Designing a nanobody against ribosomal protein uS10

A methionine projects from a helix in the middle of this binding site, offering a flexible, nonpolar side chain for a binder to pack around. It belongs to the target, small ribosomal subunit protein uS10 from Coprothermobacter proteolyticus.

Target sequence: MSAQRIRIKLRSYDHRLLDQSAKRIVEVAKRTGAKVAGPIPLPTDRRVYCVTRSPHIDKDSREHFEIKMHKRLIDIIDPTQETVSNLMSLELPAGVDIHLKL

Starting nanobody sequence: EVQLVESGGRLVRTGGSLRLSCAASGRDLGDYATGWFRQAPGKEREVVAAIIEIFGVTWHADFVKGRFTISRDNAKNTVYLQMNSLKPEDTAVYYCAAGQNILIRREYDYWGQGTQVTVSS

Here is the predicted structure of the unmutated complex.
Amino acid sequence: MSAQRIRIKLRSYDHRLLDQSAKRIVEVAKRTGAKVAGPIPLPTDRRVYCVTRSPHIDKDSREHFEIKMHKRLIDIIDPTQETVSNLMSLELPAGVDIHLKL
Amino acid sequence: EVQLVESGGRLVRTGGSLRLSCAASGRDLGDYATGWFRQAPGKEREVVAAIIEIFGVTWHADFVKGRFTISRDNAKNTVYLQMNSLKPEDTAVYYCAAGQNILIRREYDYWGQGTQVTVSS
Repeated sequence: MSAQRIRIKLRSYDHRLLDQSAKRIVEVAKRTGAKVAGPIPLPTDRRVYCVTRSPHIDKDSREHFEIKMHKRLIDIIDPTQETVSNLMSLELPAGVDIHLKL
Repeated sequence: EVQLVESGGRLVRTGGSLRLSCAASGRDLGDYATGWFRQAPGKEREVVAAIIEIFGVTWHADFVKGRFTISRDNAKNTVYLQMNSLKPEDTAVYYCAAGQNILIRREYDYWGQGTQVTVSS
């Protein structure tokens, strides 16, 4: 009784897969009678990598690669057992990571 | 970090029963999806059952429905798989796994090393 919500954190390197997955989660929750808050974007994690393409070490020719991890937060309020069961069976793209937070 | 240790796998006869245990250390599994997976030689790993205790939700694959039951003892931080009416096709290495990804069709974050279950004719 004390926790009548599911807090879901989604992460993906591909923001399109992330938003598609968020929509599917929202649809499941609404279809099963739960209420939804979000999806709320969370701060994007950035990592920058620096590589040298030349066999001659030339720091001025370095290339920078940026990798972004996009995140979304969804709260599902008053989930039913049907809500949770449908979420467990949900198929999401392999590039989307999902975590349950209480 | 979560560490998972399975136990209870052994040789049993067709129709027999067996209970597998998965002891967790490092963190409480209450906030995790926890499940049992199995892999027979030459076959792909398949999900057998999963539990999200805080919502009272369990899931069982159709091929074990009515025969296997997943449960959790929160005080011991341990997940069980009760296996009844065992068949030779249940022969496999059984793995316990846990993760904050609640999807049964996903690789969970933490895995045990497995326990062998062999069902003889």

All structures and binding effects here are evaluated by computer, not measured. Residues are numbered sequentially along each chain, not by an antibody scheme.

At the start, the binder's CDR2 loop covers target Gln81, Val84 and Met88 on the helix and reaches target Ile6 and Leu102. CDR3 also meets Met88, then follows the target's next loop and the strand carrying Ile98 to Leu100. Every mutation is made in the binder, on the best design so far, called the working design. A mutant replaces it only by doing better.

Mutant 1. Leu103Phe + Arg106Gly alters CDR3, where the leucine rests on target Leu92 and Ile98 and the arginine hydrogen-bonds to the backbone of target Leu92, Pro93 and Val96. The pair is predicted to make the nanobody bind about as before, so the working design stays. The mutant's placement is uncertain, and two harmless changes cannot be told from a gain cancelling a loss.

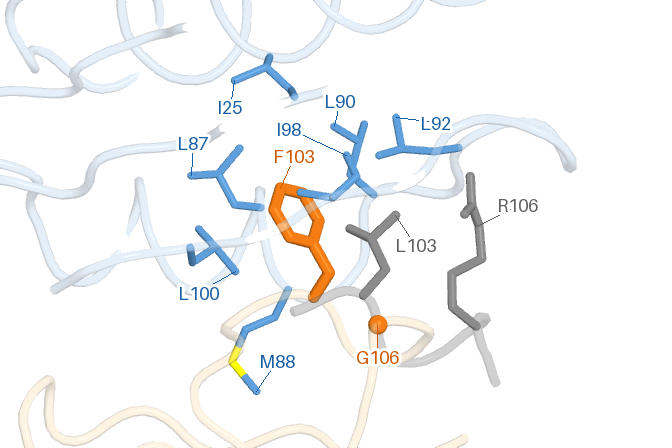
Leu103Phe + Arg106Gly, with old side chains gray, new ones orange and target residues, including Leu92 and Ile98, blue. Throughout, dashed lines are the polar contacts of just the one model drawn; only those that persist from model to model count as bonds in the text.

Mutant 2. Phe55Glu + Arg106Met replaces the same arginine and a CDR2 ring lying against target Ile6, Val84 and Leu102. When these mutations are introduced, predicted binding weakens. No reliable pose emerges, but putting a charged glutamate among nonpolar side chains is a plausible cost.

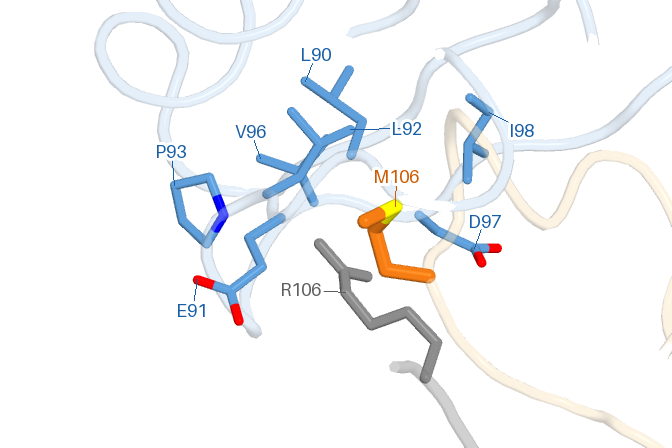
Arg106Met, overlaid on the earlier pose, near target Leu92, Pro93 and Val96.

Mutant 3. Val57Thr + Ile104Met changes a CDR2 valine touching target Gln81 and Val84, and a CDR3 isoleucine that touches target Met88 and Ser89 and shares a backbone hydrogen bond with Met88. If tested, this mutant is expected to fall behind the working design. Its contacts are unresolved. Threonine has valine's shape but adds a hydroxyl, which may sit poorly against target Val84.

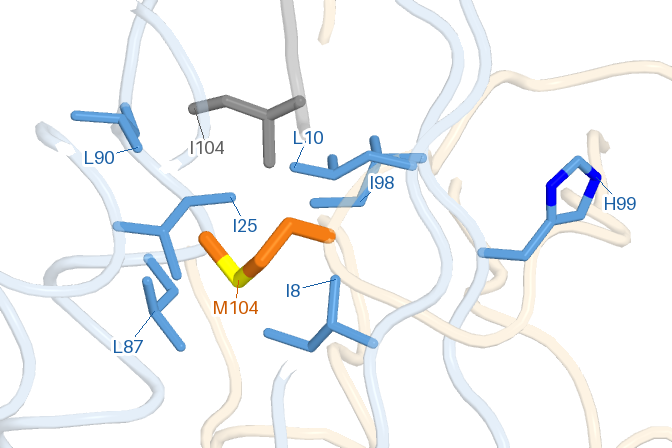
Ile104Met, overlaid on the earlier pose, with target Leu87, Leu90 and Ile98.

Mutant 4. Gly56Val + Asn101Pro involves peripheral residues: the CDR2 glycine grazes target Gln81, and the CDR3 asparagine grazes target Ile98. Of mutant and working design, the mutant is the weaker predicted binder. It cannot be placed confidently, but both mutations restrict backbone angles and might distort the loops.

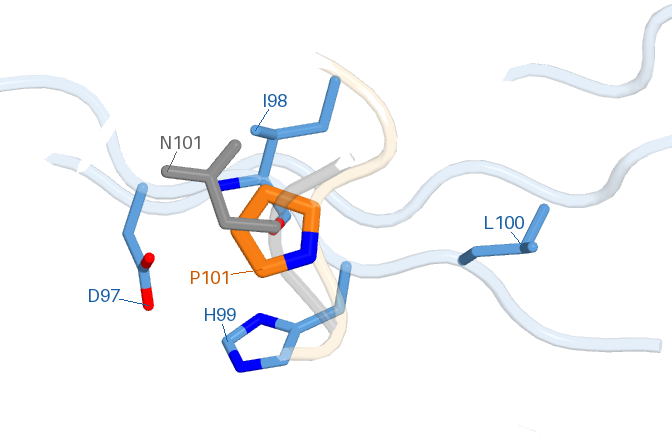
Asn101Pro, overlaid on the earlier pose, beside target Asp97 to Leu100.

Mutant 5. Phe55Tyr + Val57Thr + Ile104Pro changes the ring on target Ile6, Val84 and Leu102, the valine on target Gln81 and Val84, and the isoleucine on target Met88 and Ser89. Judged against the working design, it gives diminished predicted binding. There is no dependable pose, though the hydroxyls added near a nonpolar surface are reasonable suspects.

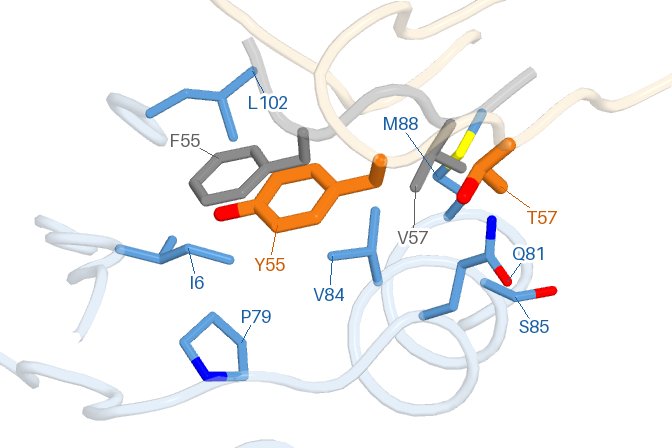
Phe55Tyr + Val57Thr with target Ile6, Gln81, Val84 and Leu102.

Mutant 6. Leu103Gly + Arg106Val returns to the leucine on target Leu92 and Ile98 and the arginine bonded to the target loop. These mutations make the nanobody bind worse in the prediction, with no clear pose. Mutant 1 also lacks the arginine yet holds level, which suggests that a substantial nonpolar side chain at binder position 103 matters, although the replacements at 106 differ too.

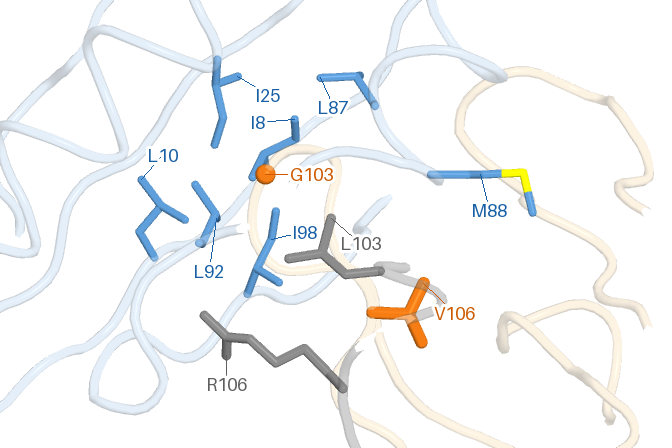
Leu103Gly + Arg106Val, overlaid on the earlier pose, with target Leu87, Leu92 and Ile98.

Mutant 7. Ile52Met + Gln100His + Ile104Pro replaces the CDR2 and CDR3 isoleucines on target Met88, plus a CDR3 glutamine that touches target His99 and pairs with the backbone of target Leu100. With these introduced, predicted binding improves, and the mutant becomes the working design. Binder Met52 reaches target Val84 as well as Met88, while His100 keeps the glutamine's contacts. Binder Pro104 stays on Met88 but, having no amide hydrogen, loses the backbone bond. Binder Ile54 and Phe55 also shift away from target Leu102. Broader helix coverage or a stiffer CDR3 could explain the gain, but no mutation is isolated.

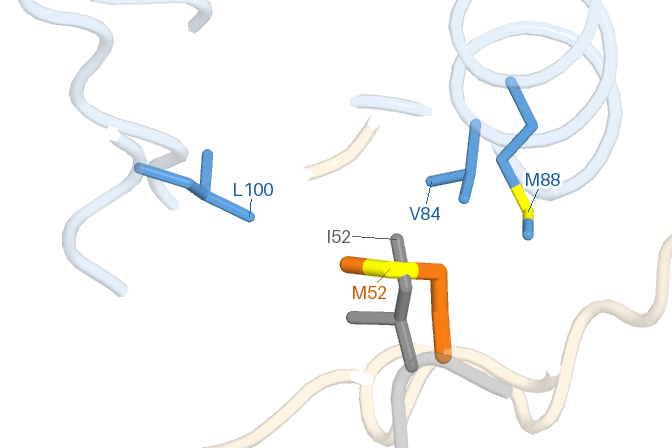
Ile52Met with target Val84, Met88 and Leu100.

Mutant 8. His100Tyr + Arg106Trp puts large rings in place of the histidine on target His99 and Leu100 and the arginine on the target loop. In a test, it would be expected to finish far behind the working design. The pose is uncertain, but the rings may be too bulky, and tryptophan cannot reproduce arginine's fan of hydrogen bonds.

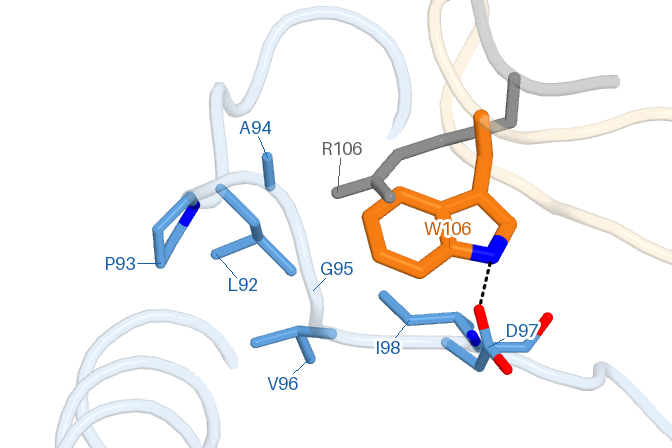
Arg106Trp beside target Leu92 to Ile98.

Mutant 9. Phe55Leu + His100Gly + Leu103Phe changes that histidine, the ring now on target Pro79, Thr80, Gln81 and Val84, and the leucine on target Leu90, Leu92 and Ile98. Mutant and working design are predicted to bind about equally, so nothing is carried forward. Binder Phe103 additionally reaches target Ile25 and Leu87, whereas Leu55 keeps only target Thr80 and Gln81, and Gly100 makes no lasting contact. Deeper packing in one place may offset losses elsewhere.

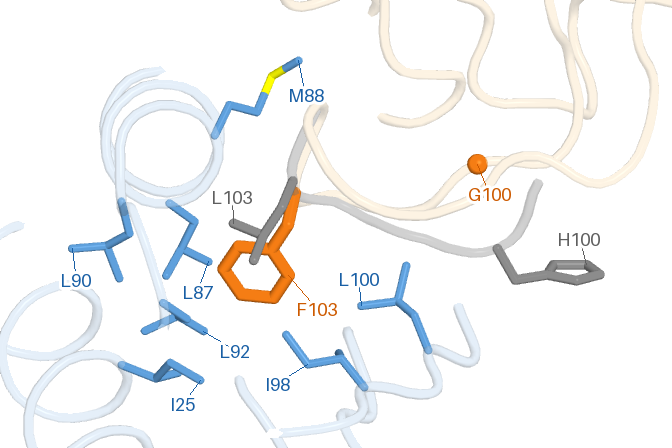
His100Gly + Leu103Phe with target Ile25, Leu87, Ile98 and Leu100.

Mutant 10. Val57Thr + His100Asp alters the valine now spanning target Gln81, Val84, Ser85 and Met88, and the histidine on target His99 and Leu100. Compared with the working design, it confers greatly reduced predicted binding, without a trustworthy pose. Since mutant 9 tolerates losing the histidine, the cost may lie in stripping water from the new carboxylate or hydroxyl.

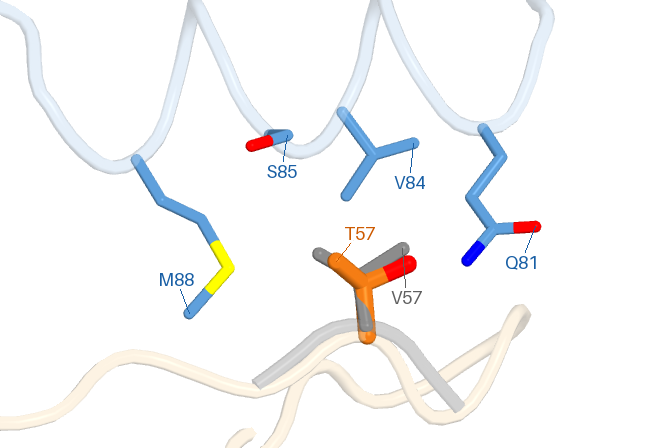
Val57Thr, overlaid on the earlier pose, with target Gln81, Val84, Ser85 and Met88.

Mutant 11. Ala33Leu + Thr58Met enlarges a CDR1 residue and a CDR2 residue, neither in regular contact with the target. The pair is predicted to make the nanobody bind far better, and both mutations join the working design. Binder Leu33 only brushes target Met88, and Met58 has no stable contact. Binder Phe55 regains target Ile6 and Leu102 and adds a backbone hydrogen bond to Gln81, while Met52 leaves target Met88 and Ile54 leaves target Ile6 and Val84. The new residues' own contacts do not explain so large a gain, which may come from reshaping CDR2.

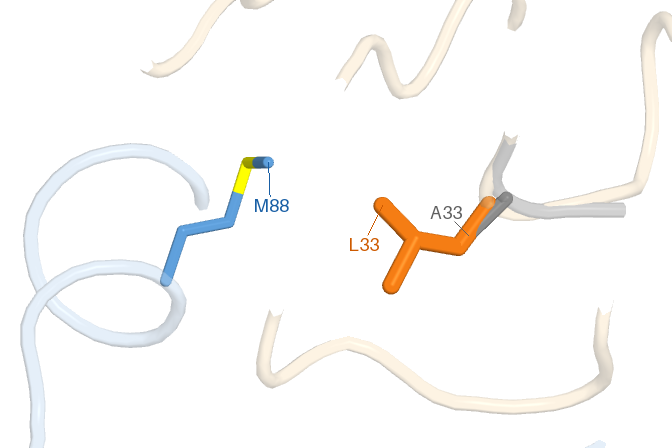
Ala33Leu beside target Met88.

Mutant 12. Ile54Met + Gly56Trp + Arg106Phe replaces the CDR2 isoleucine on target Leu102, the glycine near target Gln81 and the loop-binding arginine. Once these are introduced, modelled binding is much weaker. Binder Met54 keeps target Leu102, and Trp56 makes a backbone hydrogen bond to Gln81. Binder Phe106 lies against target Leu92, Asp97 and Ile98 without the arginine's bonds, and His100 loses the target strand. The added packing apparently fails to repay this loosening of CDR3.

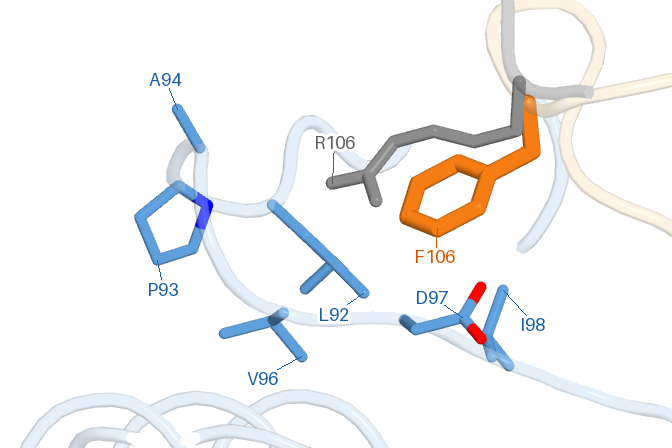
Arg106Phe with target Leu92, Asp97 and Ile98.

Mutant 13. Glu53Val + Ile54Phe changes CDR2 neighbors, a glutamate with no persistent target contact and the isoleucine on target Leu102. If tested, it is expected to come out far ahead, and it becomes the working design. Binder Phe54 lies on target Gln4, while Val53 still has no steady partner. Binder Met52 and Ile102 gain contact with target Met88 as binder Trp59 loses it. The new ring, the removed charge or the repacking around Met88 could each contribute.

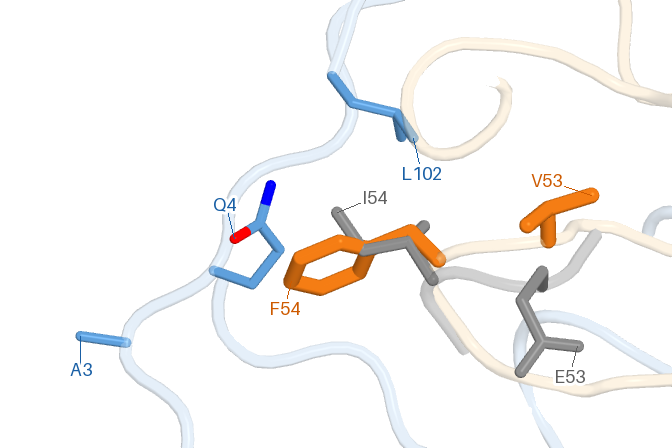
Glu53Val + Ile54Phe with target Ala3, Gln4 and Leu102.

Mutant 14. Leu33Phe + Ile51Tyr + Phe54Asn enlarges CDR1 and CDR2 residues that skim target Met88 and removes the ring on target Gln4. Set beside the working design, the mutant is a much weaker predicted binder. Binder Phe33 and Trp59 now press on Met88, but Met52 and Ile102 lose it. Tyr51 has no steady target contact, and Asn54 takes over target Leu102 from binder Phe55. Extra bulk may displace better-fitting side chains.

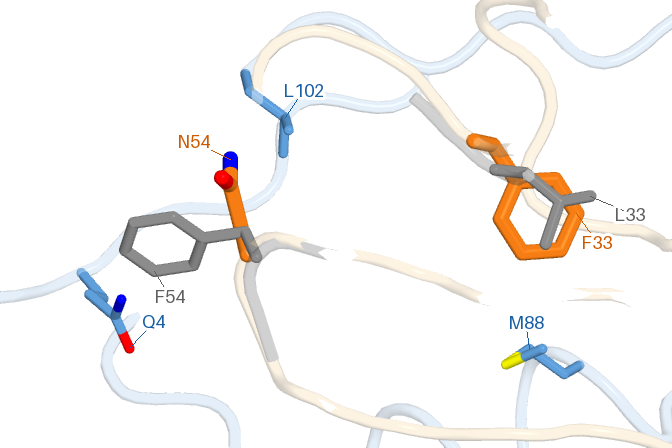
Leu33Phe + Phe54Asn with target Gln4, Met88 and Leu102.

Mutant 15. Leu33Ala + Met52Leu trims the leucine near target Met88 and replaces the methionine spanning target Val84, Met88 and Leu102. These mutations make predicted binding far worse. No pose is secure, but undoing part of mutant 11 and exchanging a flexible chain for a branched one could both loosen packing on the helix.

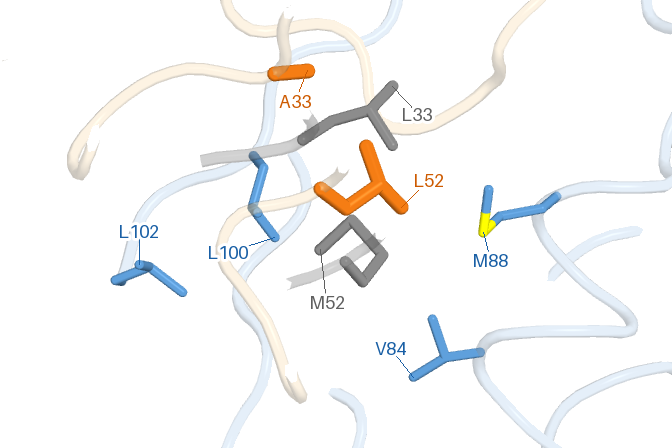
Leu33Ala + Met52Leu with target Val84, Met88 and Leu102.

Mutant 16. Ile102Thr + Leu103Met changes the middle of CDR3, where the isoleucine contacts target Val84, Leu87, Met88 and Leu100, and the leucine contacts target Leu90, Leu92 and Ile98. When both are introduced, computed binding drops sharply. The pose shifts: binder Thr102 scarcely reaches target Leu100, Met103 moves onto target Met88 and Leu100, and His100 leaves the strand. The original pair probably anchors CDR3 between helix and strand, a job ill suited to a small polar residue.

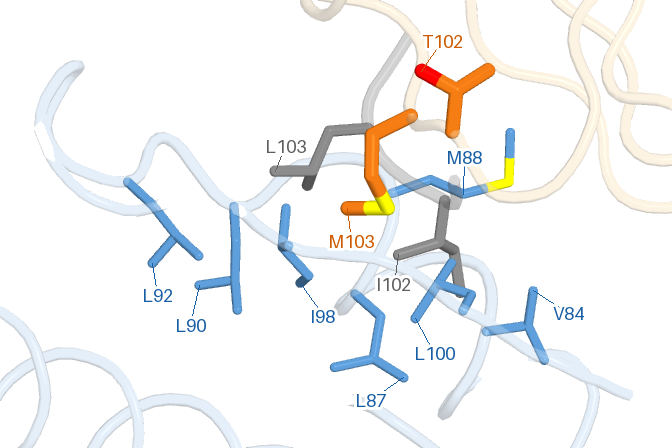
Ile102Thr + Leu103Met with target Leu87, Met88, Ile98 and Leu100.

Mutant 17. Met52Leu + Pro104Val replaces the methionine on target Val84, Met88 and Leu102 and the proline on Met88. Between this mutant and the working design, the mutant is predicted to bind far more weakly. Binder Val104 restores the backbone bond to Met88, but Leu52 misses target Leu102. Binder Phe54, Phe55 and Ile102 lose their links to target Gln4, Gln81 and Met88, respectively. Met52Leu, shared with mutant 15, is a likely contributor, though it is not tested alone.

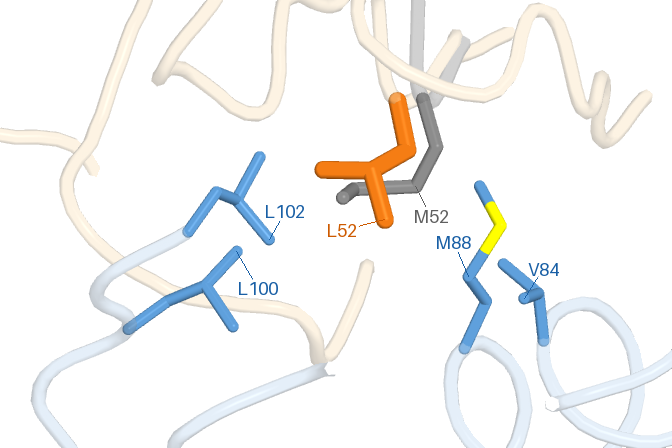
Met52Leu with target Val84, Met88, Leu100 and Leu102.

Mutant 18. Ala50Lys + Ile102Arg + Arg106Tyr changes a CDR2 alanine at the fringe of target Met88, the isoleucine between the target's helix and strand, and the arginine on its loop. Relative to the working design, it confers much poorer predicted binding. Its placement is unclear, but bringing positive charges into this nonpolar patch is probably costly.

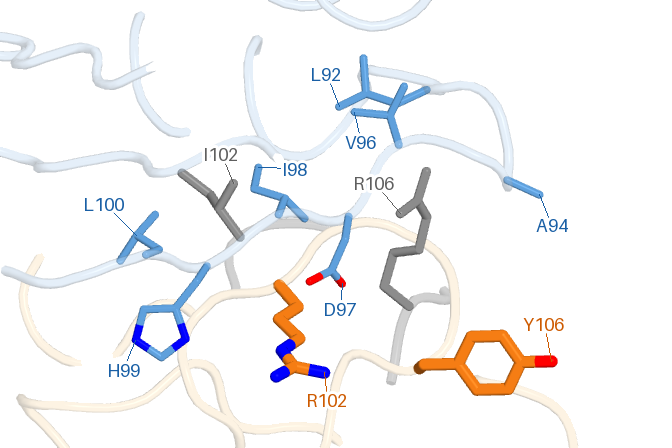
Ile102Arg + Arg106Tyr, overlaid on the earlier pose, with target Leu92, Ile98 and Leu100.

Mutant 19. Ile51Phe + Phe54Met + Val57Ile alters the isoleucine grazing target Met88, the ring on target Gln4 and the valine on the target helix. The set is predicted to make the nanobody bind far worse. With no credible pose, contacts offer no explanation. All the replacements are nonpolar, so shape may be the problem.

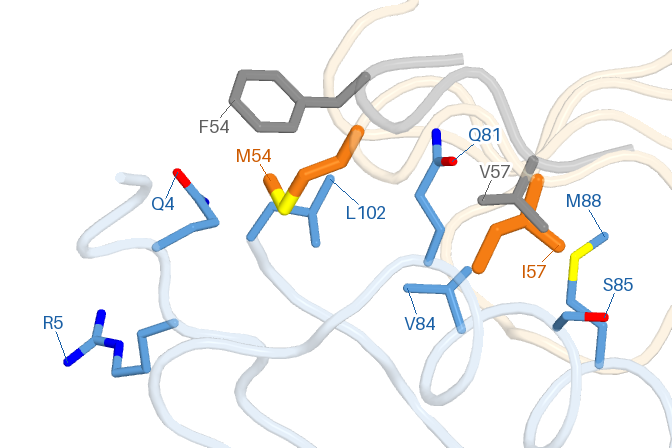
Phe54Met + Val57Ile, overlaid on the earlier pose, with target Gln4, Val84 and Met88.

The best design overall is mutant 13, which carries Ala33Leu + Ile52Met + Glu53Val + Ile54Phe + Thr58Met + Gln100His + Ile104Pro. It is predicted to bind far better than the start, and its interface is modelled with confidence.

Final sequence: EVQLVESGGRLVRTGGSLRLSCAASGRDLGDYLTGWFRQAPGKEREVVAAIMVFFGVMWHADFVKGRFTISRDNAKNTVYLQMNSLKPEDTAVYYCAAGHNILPRREYDYWGQGTQVTVSS

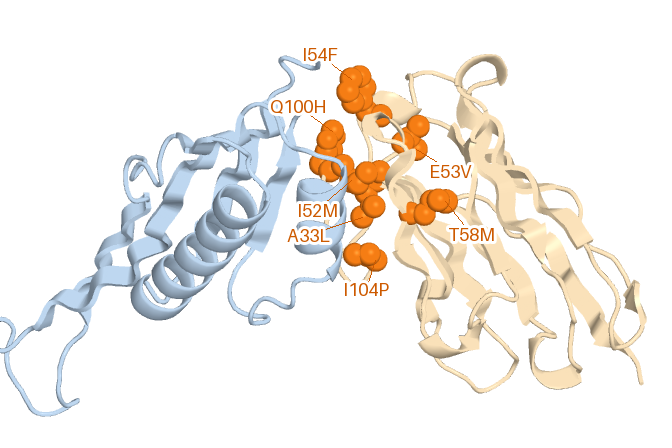
The final complex, with the target pale blue, the binder pale orange and side chains that differ from the start as orange spheres.

For this target, the predictions favor closely fitted nonpolar side chains around its Val84 and Met88. The binder supplies a flexible Met52, a compact Val57, Ile102 between helix and strand, and Pro104. Binder position 103 appears to need a sizable nonpolar residue against target Leu90, Leu92 and Ile98, with leucine retained and phenylalanine apparently tolerated. Aromatic rings at binder positions 54 and 55 extend the interface to target Gln4 and Ile6. Binder Leu33, Val53 and Met58 accompany large predicted gains despite little direct contact, though their separate effects are unknown.

At the polar edge, binder His100 pairs with the backbone of target Leu100, and Arg106 bonds to the backbone of target Leu92, Pro93 and Val96. Each can become glycine without net predicted loss in mutants that also carry Phe103, so neither appears indispensable.

With the caution that every mutation is tested alongside others, the predictions disfavor polar or charged residues at binder positions 55, 57 and 102, aromatic rings at 33, 51 and 106, leucine at 52 and glycine at 103.